The target is a DUF982 domain-containing protein from Mesorhizobium.

Target sequence: MTLVRPADGVSPGATRDGGAAMDEAWFSRPVPVANGISGEINNVLNANQAIDLLTKHWRGAGSQKHKTALRACRQAMNGGIAADLARDALIDAAREAHMLVE

Starting binder: SKLTYNEALQMITDAQGENRGDPEGMLASLKALRRMRKKIKKAGAKKKGVDMTEKELKEVIRYLSFKIRKTKREIAALEAANQ

The two are predicted to dock like this:
Amino acid sequence: MTLVRPADGVSPGATRDGGAAMDEAWFSRPVPVANGISGEINNVLNANQAIDLLTKHWRGAGSQKHKTALRACRQAMNGGIAADLARDALIDAAREAHMLVE
Amino acid sequence: SKLTYNEALQMITDAQGENRGDPEGMLASLKALRRMRKKIKKAGAKKKGVDMTEKELKEVIRYLSFKIRKTKREIAALEAANQ
């Protein structure tokens, strides 16, 4: 009985106390992002998908906006911020990288 | 023609409606989203009318379920504010 009850599963997606279902931290609207290799358009629906994109084939990786977007998406996966705040950060990074489909 | 993954995502966006602050529009959006989820689940179970992988189909249904929950919460919040 104690403070360590939720310790094993602090991993993403474990929201059970009547909060929003934040397993993948779903965005309210998709973010259309062009793939940095193929140019193919990916509709990013949640922070988990955003993390995959930000860590793979990202143009100009390591910029401040790229780092901010990655941090925000990880925080959203852990319930630390609202998913749409991570969405805003992703949009800023994608626009900087010329990967945002407008 | 068959419903693709990207077409399904666009339909979900369209069903959300453009009148986010309008209670009547929110109720219409909720009804549309629920009808769409039912139709997509049925079409996916029969493998008819959809051009999606099983993974894509599950993702569309999960996204629909999220939108439905979000819309329900927004309606409840608006009703509470109108007490």
């Amino acid at each position: 009985m104690t403070l360590v009850r939720p310790a094993d599963g602090v991993s993403p997606g474990a929201t059970r106390d009547g909060g929003a279902a934040m397993d993948e931290a779903w965005f309210s609207r998709p973010v259309p992002v062009a793939n940095g290799i193929s140019g193919e358009i990916n509709n990013v629906l949640n922070a988990n998908q955003a993390i995959d994109l930000l860590t793979k084939h990202w143009r100009g990786a390591g910029s401040q906006k790229h780092k901010t977007a990655l941090r925000a998406c990880r925080q959203a996966m852990n319930g630390g911020i609202a998913a749409d705040l991570a969405r805003d950060a992703l949009i800023d990074a994608a626009r900087e990288a010329h990967m945002l489909v407008e | 023609s068959k419903l693709t993954y990207n077409e399904a995502l666009q339909m979900i966006t369209d069903a959300q409606g453009e009148n986010r602050g309008d209670p009547e529009g929110m109720l219409a959006s909720l009804k549309a989203l629920r009808r769409m989820r039912k139709k997509i689940k049925k079409a996916g179970a029969k493998k008819k009318g959809v051009d999606m992988t099983e993974k894509e189909l599950k993702e569309v249904i999960r996204y629909l379920s999220f939108k439905i929950r979000k819309t329900k919460r927004e309606i409840a919040a608006l009703e509470a504010a109108n007490q």

All structures and binding effects described here are computed estimates, and only experiments could confirm them.

## Alanine at 9, tyrosine at 67

What happens when the starting binder, our baseline, takes both L9A and K67Y? Predicted affinity decreases sharply. In the baseline, Leu9 in helix 1 rests against the target's Asn43 and Leu45, while Lys67 in helix 3 hydrogen-bonds to the backbone of target Ser28. The mutant cannot be placed reliably on the target. Alanine offers less nonpolar surface and tyrosine replaces a flexible amine with a ring, so either could be responsible.

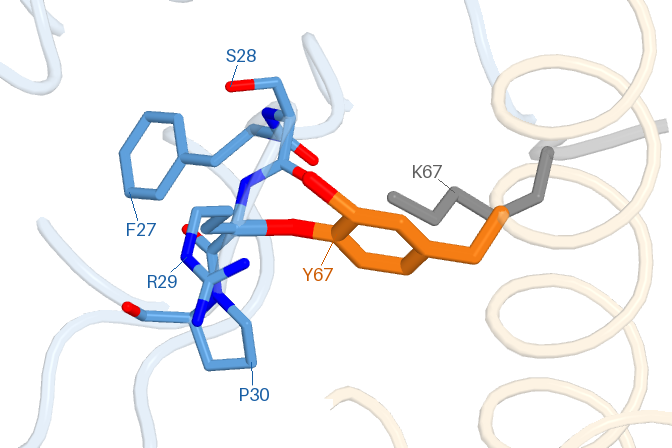
K67Y beside target Phe27, Ser28, Arg29 and Pro30, with the old side chain gray, the new one orange and target residues blue. In every panel, a dashed line is a polar contact in that particular model; the description keeps to bonds found in a majority of the models.

## Methionine at 9, lysine at 62

How does the conservative pair L9M and R62K fare? It brings a large predicted loss, with no trustworthy binding arrangement. Binder Arg62, in helix 3, forms a salt bridge with target Glu24 and lies against Trp26. Lysine keeps the charge but lacks the flat guanidinium group, and methionine stays nonpolar but lacks the branching of binder Leu9. Shape may matter at either site.

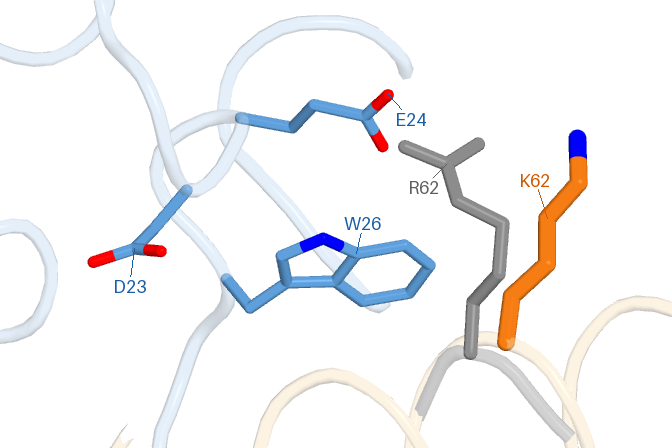
R62K near target Asp23, Glu24 and Trp26.

## Glutamine at 6, tyrosine at 9

What do N6Q and L9Y do together in helix 1? Predicted binding is greatly reduced. Binder Asn6 hydrogen-bonds to Asn43 on a target strand, the same residue that Leu9 leans on. Glutamine moves the amide one carbon farther out, and tyrosine adds bulk nearby. Either might disturb the fit, but the mutant's position is too uncertain to tell.

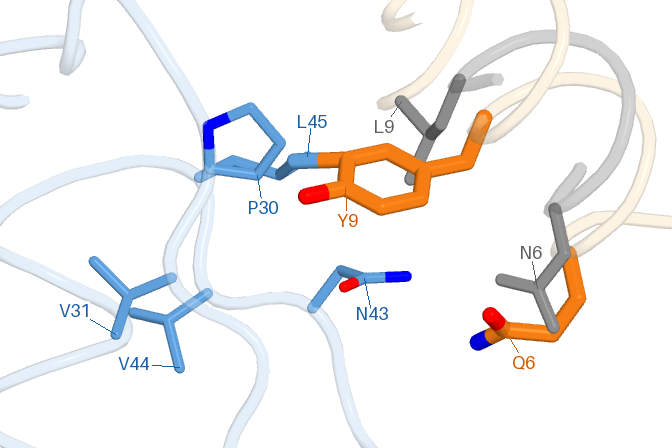
L9Y and N6Q with target Pro30, Val31, Asn43, Val44 and Leu45.

## Leucine at 59, valine at 66

Suppose helix 3 receives E59L and F66V? The pair is computed to be unfavorable, and its placement is uncertain. In the baseline, Glu59 touches target Leu45 and hydrogen-bonds to Gln49, while Phe66 nestles against target Trp26 and Phe27. Leucine's side chain cannot form that bond, and valine is shorter than phenylalanine and less suited to a helix. Their shares of the loss cannot be separated.

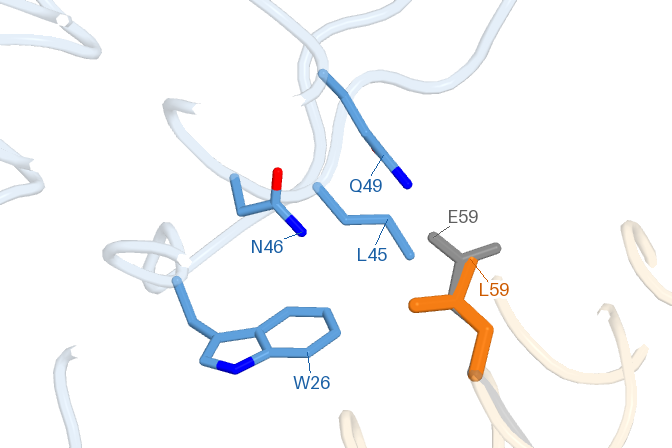
E59L, laid onto the baseline's pose, near target Trp26, Leu45, Asn46 and Gln49.

## Lysine at 69

What about R69K alone? Predicted binding is essentially unchanged. Binder Arg69, in helix 3, only grazes target Ala21, and lysine makes no lasting contact. With the charge preserved and so little contact at stake, this position seems to accept either residue. The baseline keeps arginine.

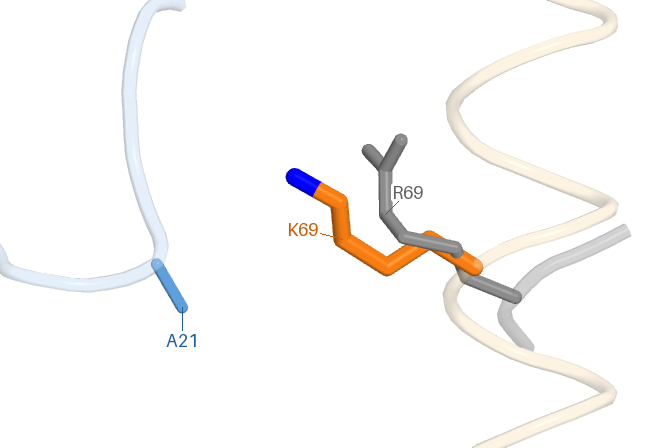
R69K near target Ala21.

## Tyrosine at 62

How does the binder respond to R62Y? The mutation is predicted to be harmful, and no dependable complex emerges. A tyrosine ring could in principle lie against target Trp26, but it cannot replace arginine's salt bridge with target Glu24. Since the mutant carrying lysine here also lost ground, the site may prefer arginine's combination of charge, reach and flat surface.

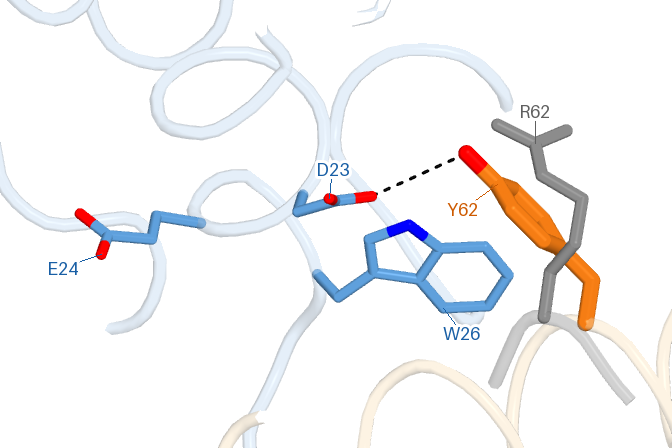
R62Y beside target Asp23, Glu24 and Trp26.

## Tryptophan at 63, valine at 66

What follows from combining Y63W with F66V? Predicted affinity falls steeply. Binder Tyr63, in helix 3, lies against target Trp26 and Leu45, and Phe66 shares the contact with Trp26. Enlarging one ring while removing the other leaves the mutant without a credible placement. F66V has now appeared in two losing pairs, which raises suspicion without settling the matter.

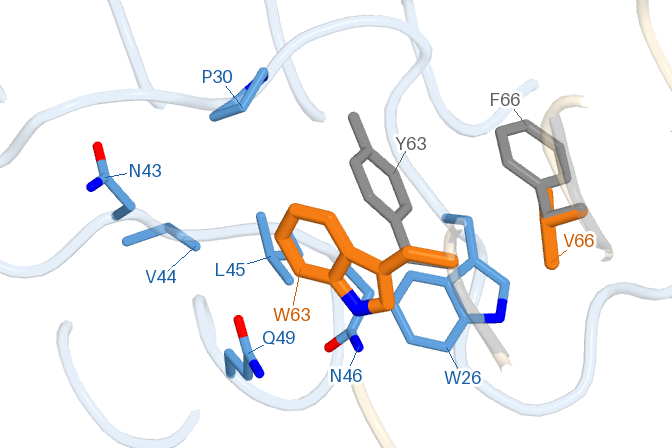
Y63W and F66V, laid onto the baseline's pose, with target Trp26, Pro30, Asn43, Val44, Leu45, Asn46 and Gln49.

## Tryptophan at 63

And Y63W by itself? It is predicted to be harmless, with no clear gain. Binder Trp63 keeps the contacts with target Trp26 and Leu45, reaches Arg29 and Pro30, and hydrogen-bonds to the backbone of Phe27. Additional contacts do not guarantee better predicted binding, and the baseline retains tyrosine. The comparison does point to F66V as the damaging addition in the previous mutant.

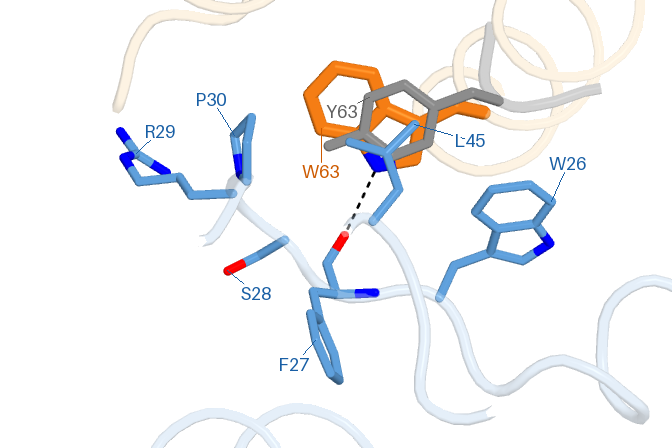
Y63W among target Trp26, Phe27, Ser28, Arg29, Pro30 and Leu45.

## Phenylalanine at 9

What does L9F do on its own? Predicted binding is severely reduced, and the binder's location becomes unclear. Phenylalanine is hydrophobic, like leucine, but broader and more rigid. Alanine, methionine and tyrosine here also accompanied large losses, although each had a partner mutation. The surface formed by target Asn43 and Leu45 probably suits leucine's particular size and shape.

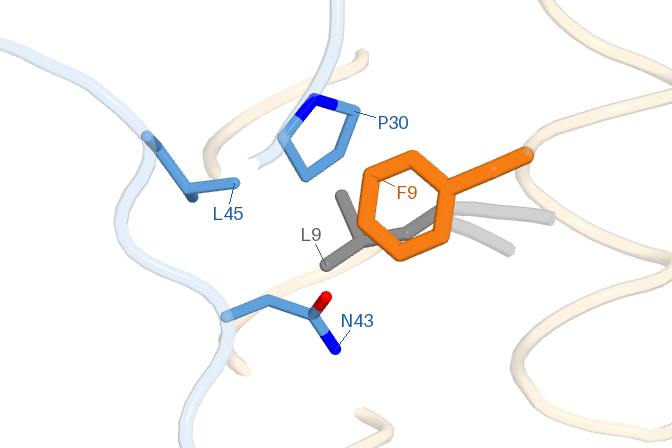
L9F near target Pro30, Asn43 and Leu45.

## Methionine at 16, threonine at 59

Where do Q16M and E59T take the design? Predicted affinity increases, and this mutant becomes the baseline. In helix 1, Gln16 only brushed target Ser28 and Arg29, and Met16 has no persistent contact. In helix 3, Thr59 gives up glutamate's hydrogen bond to target Gln49 and merely skims Trp26, Leu45 and Gln49. These contacts do not explain the gain, and neither mutation can claim it alone. The bond to Gln49 is apparently dispensable.

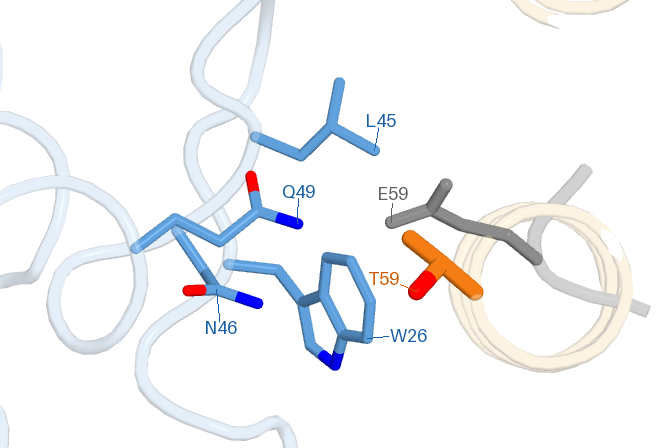
E59T near target Trp26, Leu45, Asn46 and Gln49.

## Glycine at 18

What is the effect of E18G on this baseline? Predicted affinity stays about level. Position 18 lies in a binder loop, and neither glutamate nor glycine keeps hold of the target. Removing a charge and adding flexibility seem to matter little here, and the mutation is not carried forward.

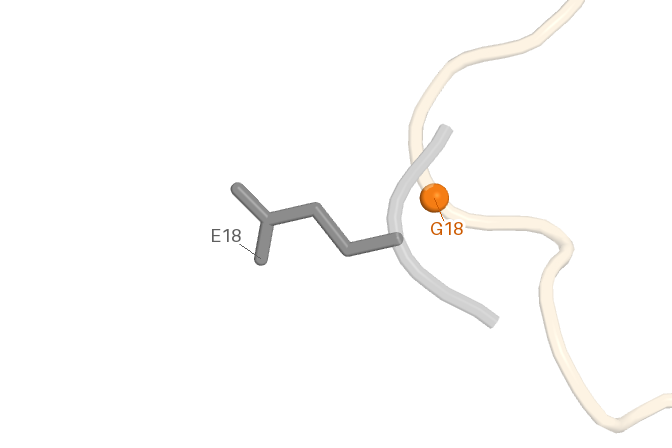
E18G, with no target residue close enough to be drawn.

## Alanine at 42, tryptophan at 63

What if K42A accompanies Y63W? The result is a predicted loss. Position 42, in binder helix 2, makes no regular target contact as lysine or alanine. Trp63 meets target Trp26, Pro30 and Leu45 and hydrogen-bonds to the Phe27 backbone, while binder Thr59 settles against Trp26. Nothing here accounts for the loss. Y63W was neutral only on the earlier baseline, so K42A cannot be singled out.

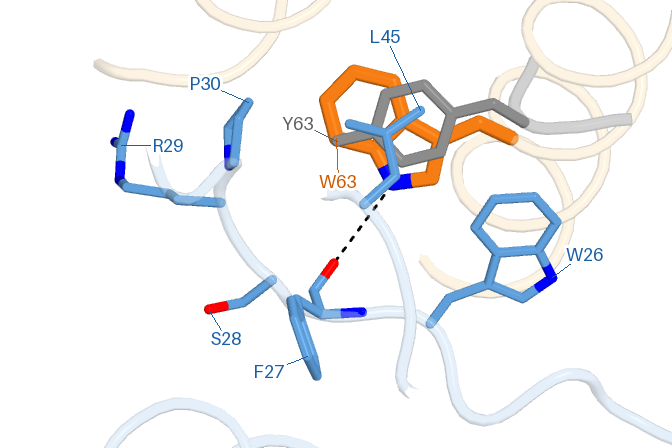
Y63W with target Trp26, Phe27, Ser28, Arg29, Pro30 and Leu45.

## Glutamate at 67

What comes of reversing a charge with K67E? The mutation is computed to be highly unfavorable, leaving no convincing bound arrangement. Binder Lys67 donates a hydrogen bond to the backbone of target Ser28, which a charged glutamate side chain cannot do. Perhaps more importantly, a negative charge next to backbone carbonyls may be repelled, or costly to strip of water.

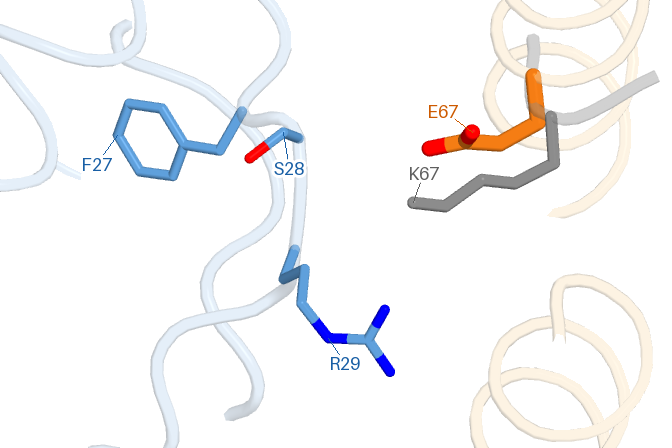
K67E beside target Phe27, Ser28 and Arg29.

## Asparagine at 17, tryptophan at 63

How do G17N and Y63W behave as a pair? Predicted binding is reduced. Binder loop position 17 has no stable target contact before or after. Trp63 again touches target Trp26, Pro30 and Leu45, this time without the bond to Phe27. The loop may need glycine's backbone freedom, or tryptophan may suit this baseline less well. The contacts leave the cause open.

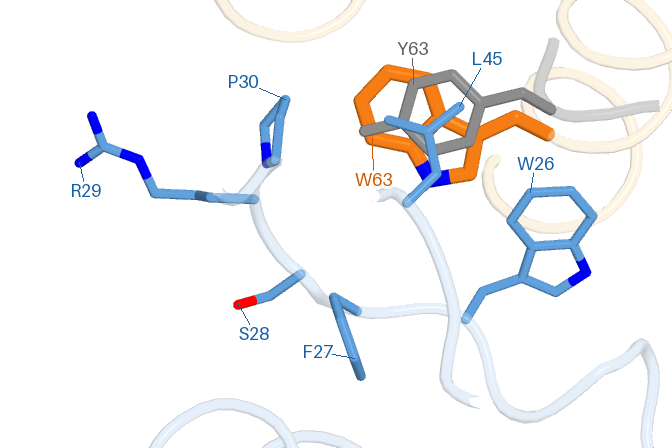
Y63W next to target Trp26, Phe27, Ser28, Arg29, Pro30 and Leu45.

## Leucine at 66

What does F66L change? Predicted affinity drops markedly, and the mutant has no well-defined position on the target. In the current baseline, Phe66 presses against target Trp26. Leucine is hydrophobic and comfortable in a helix, but it lacks a flat aromatic face. Together with the valine mutants, this suggests that the ring itself matters.

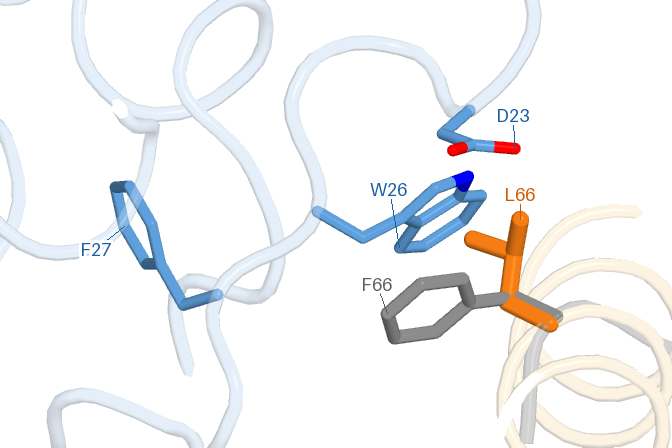
F66L, laid onto the baseline's pose, near target Asp23, Trp26 and Phe27.

## Tryptophan at 5, arginine at 66

What happens with Y5W and F66R? Together they are predicted to be very harmful, and the complex cannot be modelled with confidence. Binder Tyr5, in helix 1, has only glancing contact with target Asn43, Leu45 and Gln49. Arginine at 66 can in principle stack on target Trp26, but it puts a charge where a nonpolar ring was. The loss fits the pattern at 66, though the bulkier Trp5 may contribute.

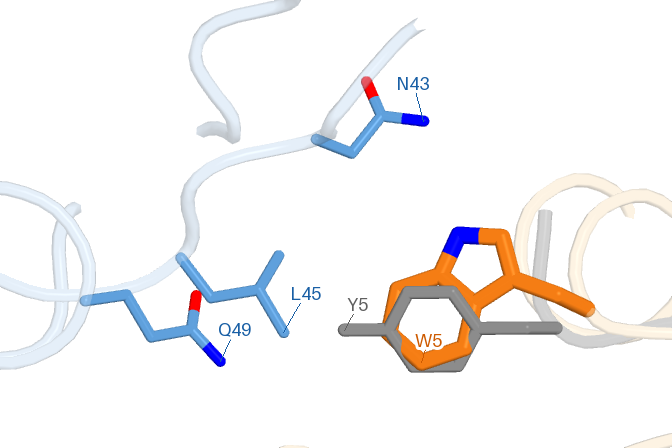
Y5W, laid onto the baseline's pose, near target Asn43, Leu45 and Gln49.

## Leucine at 67

How does K67L compare with the baseline? Predicted binding is greatly improved, and the mutation is kept. Binder Leu67 rests against target Ser28 in place of lysine's hydrogen bond, and the binder shifts on the target. Its Asn6 gains a hydrogen bond to the backbone of target Ile41, Met16 meets target Arg29, and Thr59 closes onto target Trp26.

A compact, uncharged side chain may let the surfaces settle together better. That reading fits the loss with glutamate and the loss in the pair containing the bulkier tyrosine. It also shows that a mutation's effects can reach well beyond its own contacts.

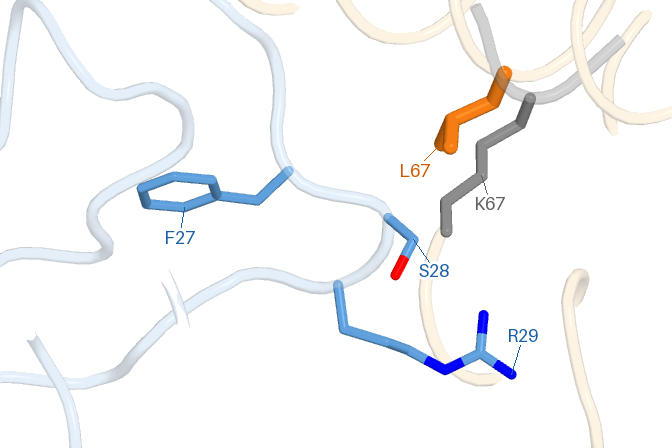
K67L beside target Phe27, Ser28 and Arg29.

## What the target asks of a binder

The best design carries Q16M, E59T and K67L. Its predicted binding is far better than that of the starting binder, and its interface is modelled with confidence.

Final sequence: SKLTYNEALQMITDAMGENRGDPEGMLASLKALRRMRKKIKKAGAKKKGVDMTEKELKTVIRYLSFLIRKTKREIAALEAANQ

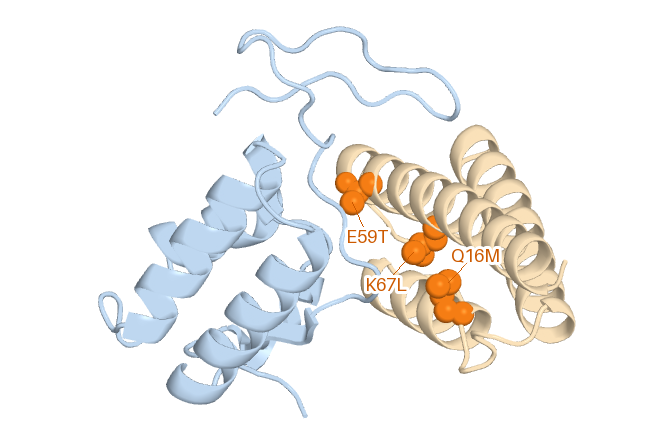
The whole final complex, with the target pale blue, the binder pale orange and the side chains that differ from the start as orange spheres.

The predictions favor a helix 3 that surrounds target Trp26 with Thr59, Arg62, Tyr63 and Phe66. Position 66 appears to need its aromatic ring. Arginine remains the choice at 62, although its initial salt bridge to target Glu24 is not among the final contacts. Binder Tyr63 also touches target Pro30 and Leu45 and hydrogen-bonds to the backbones of Phe27 and Arg29, and tryptophan there offers no predicted advantage. At 67, compact, nonpolar leucine is favored against target Ser28.

In helix 1, the predictions favor Leu9 against target Asn43 and Leu45, beside an Asn6 that hydrogen-bonds to Asn43 and the Ile41 backbone. Target Arg29 is met by binder Met16 and the backbone of Gly17, though neither position was tested alone. Binder positions 18 and 69 tolerate the mutations tried there.

The changes to avoid, by these predictions, are a bulky ring at 9, tyrosine at 62, a negative charge at 67 and any loss of the ring at 66.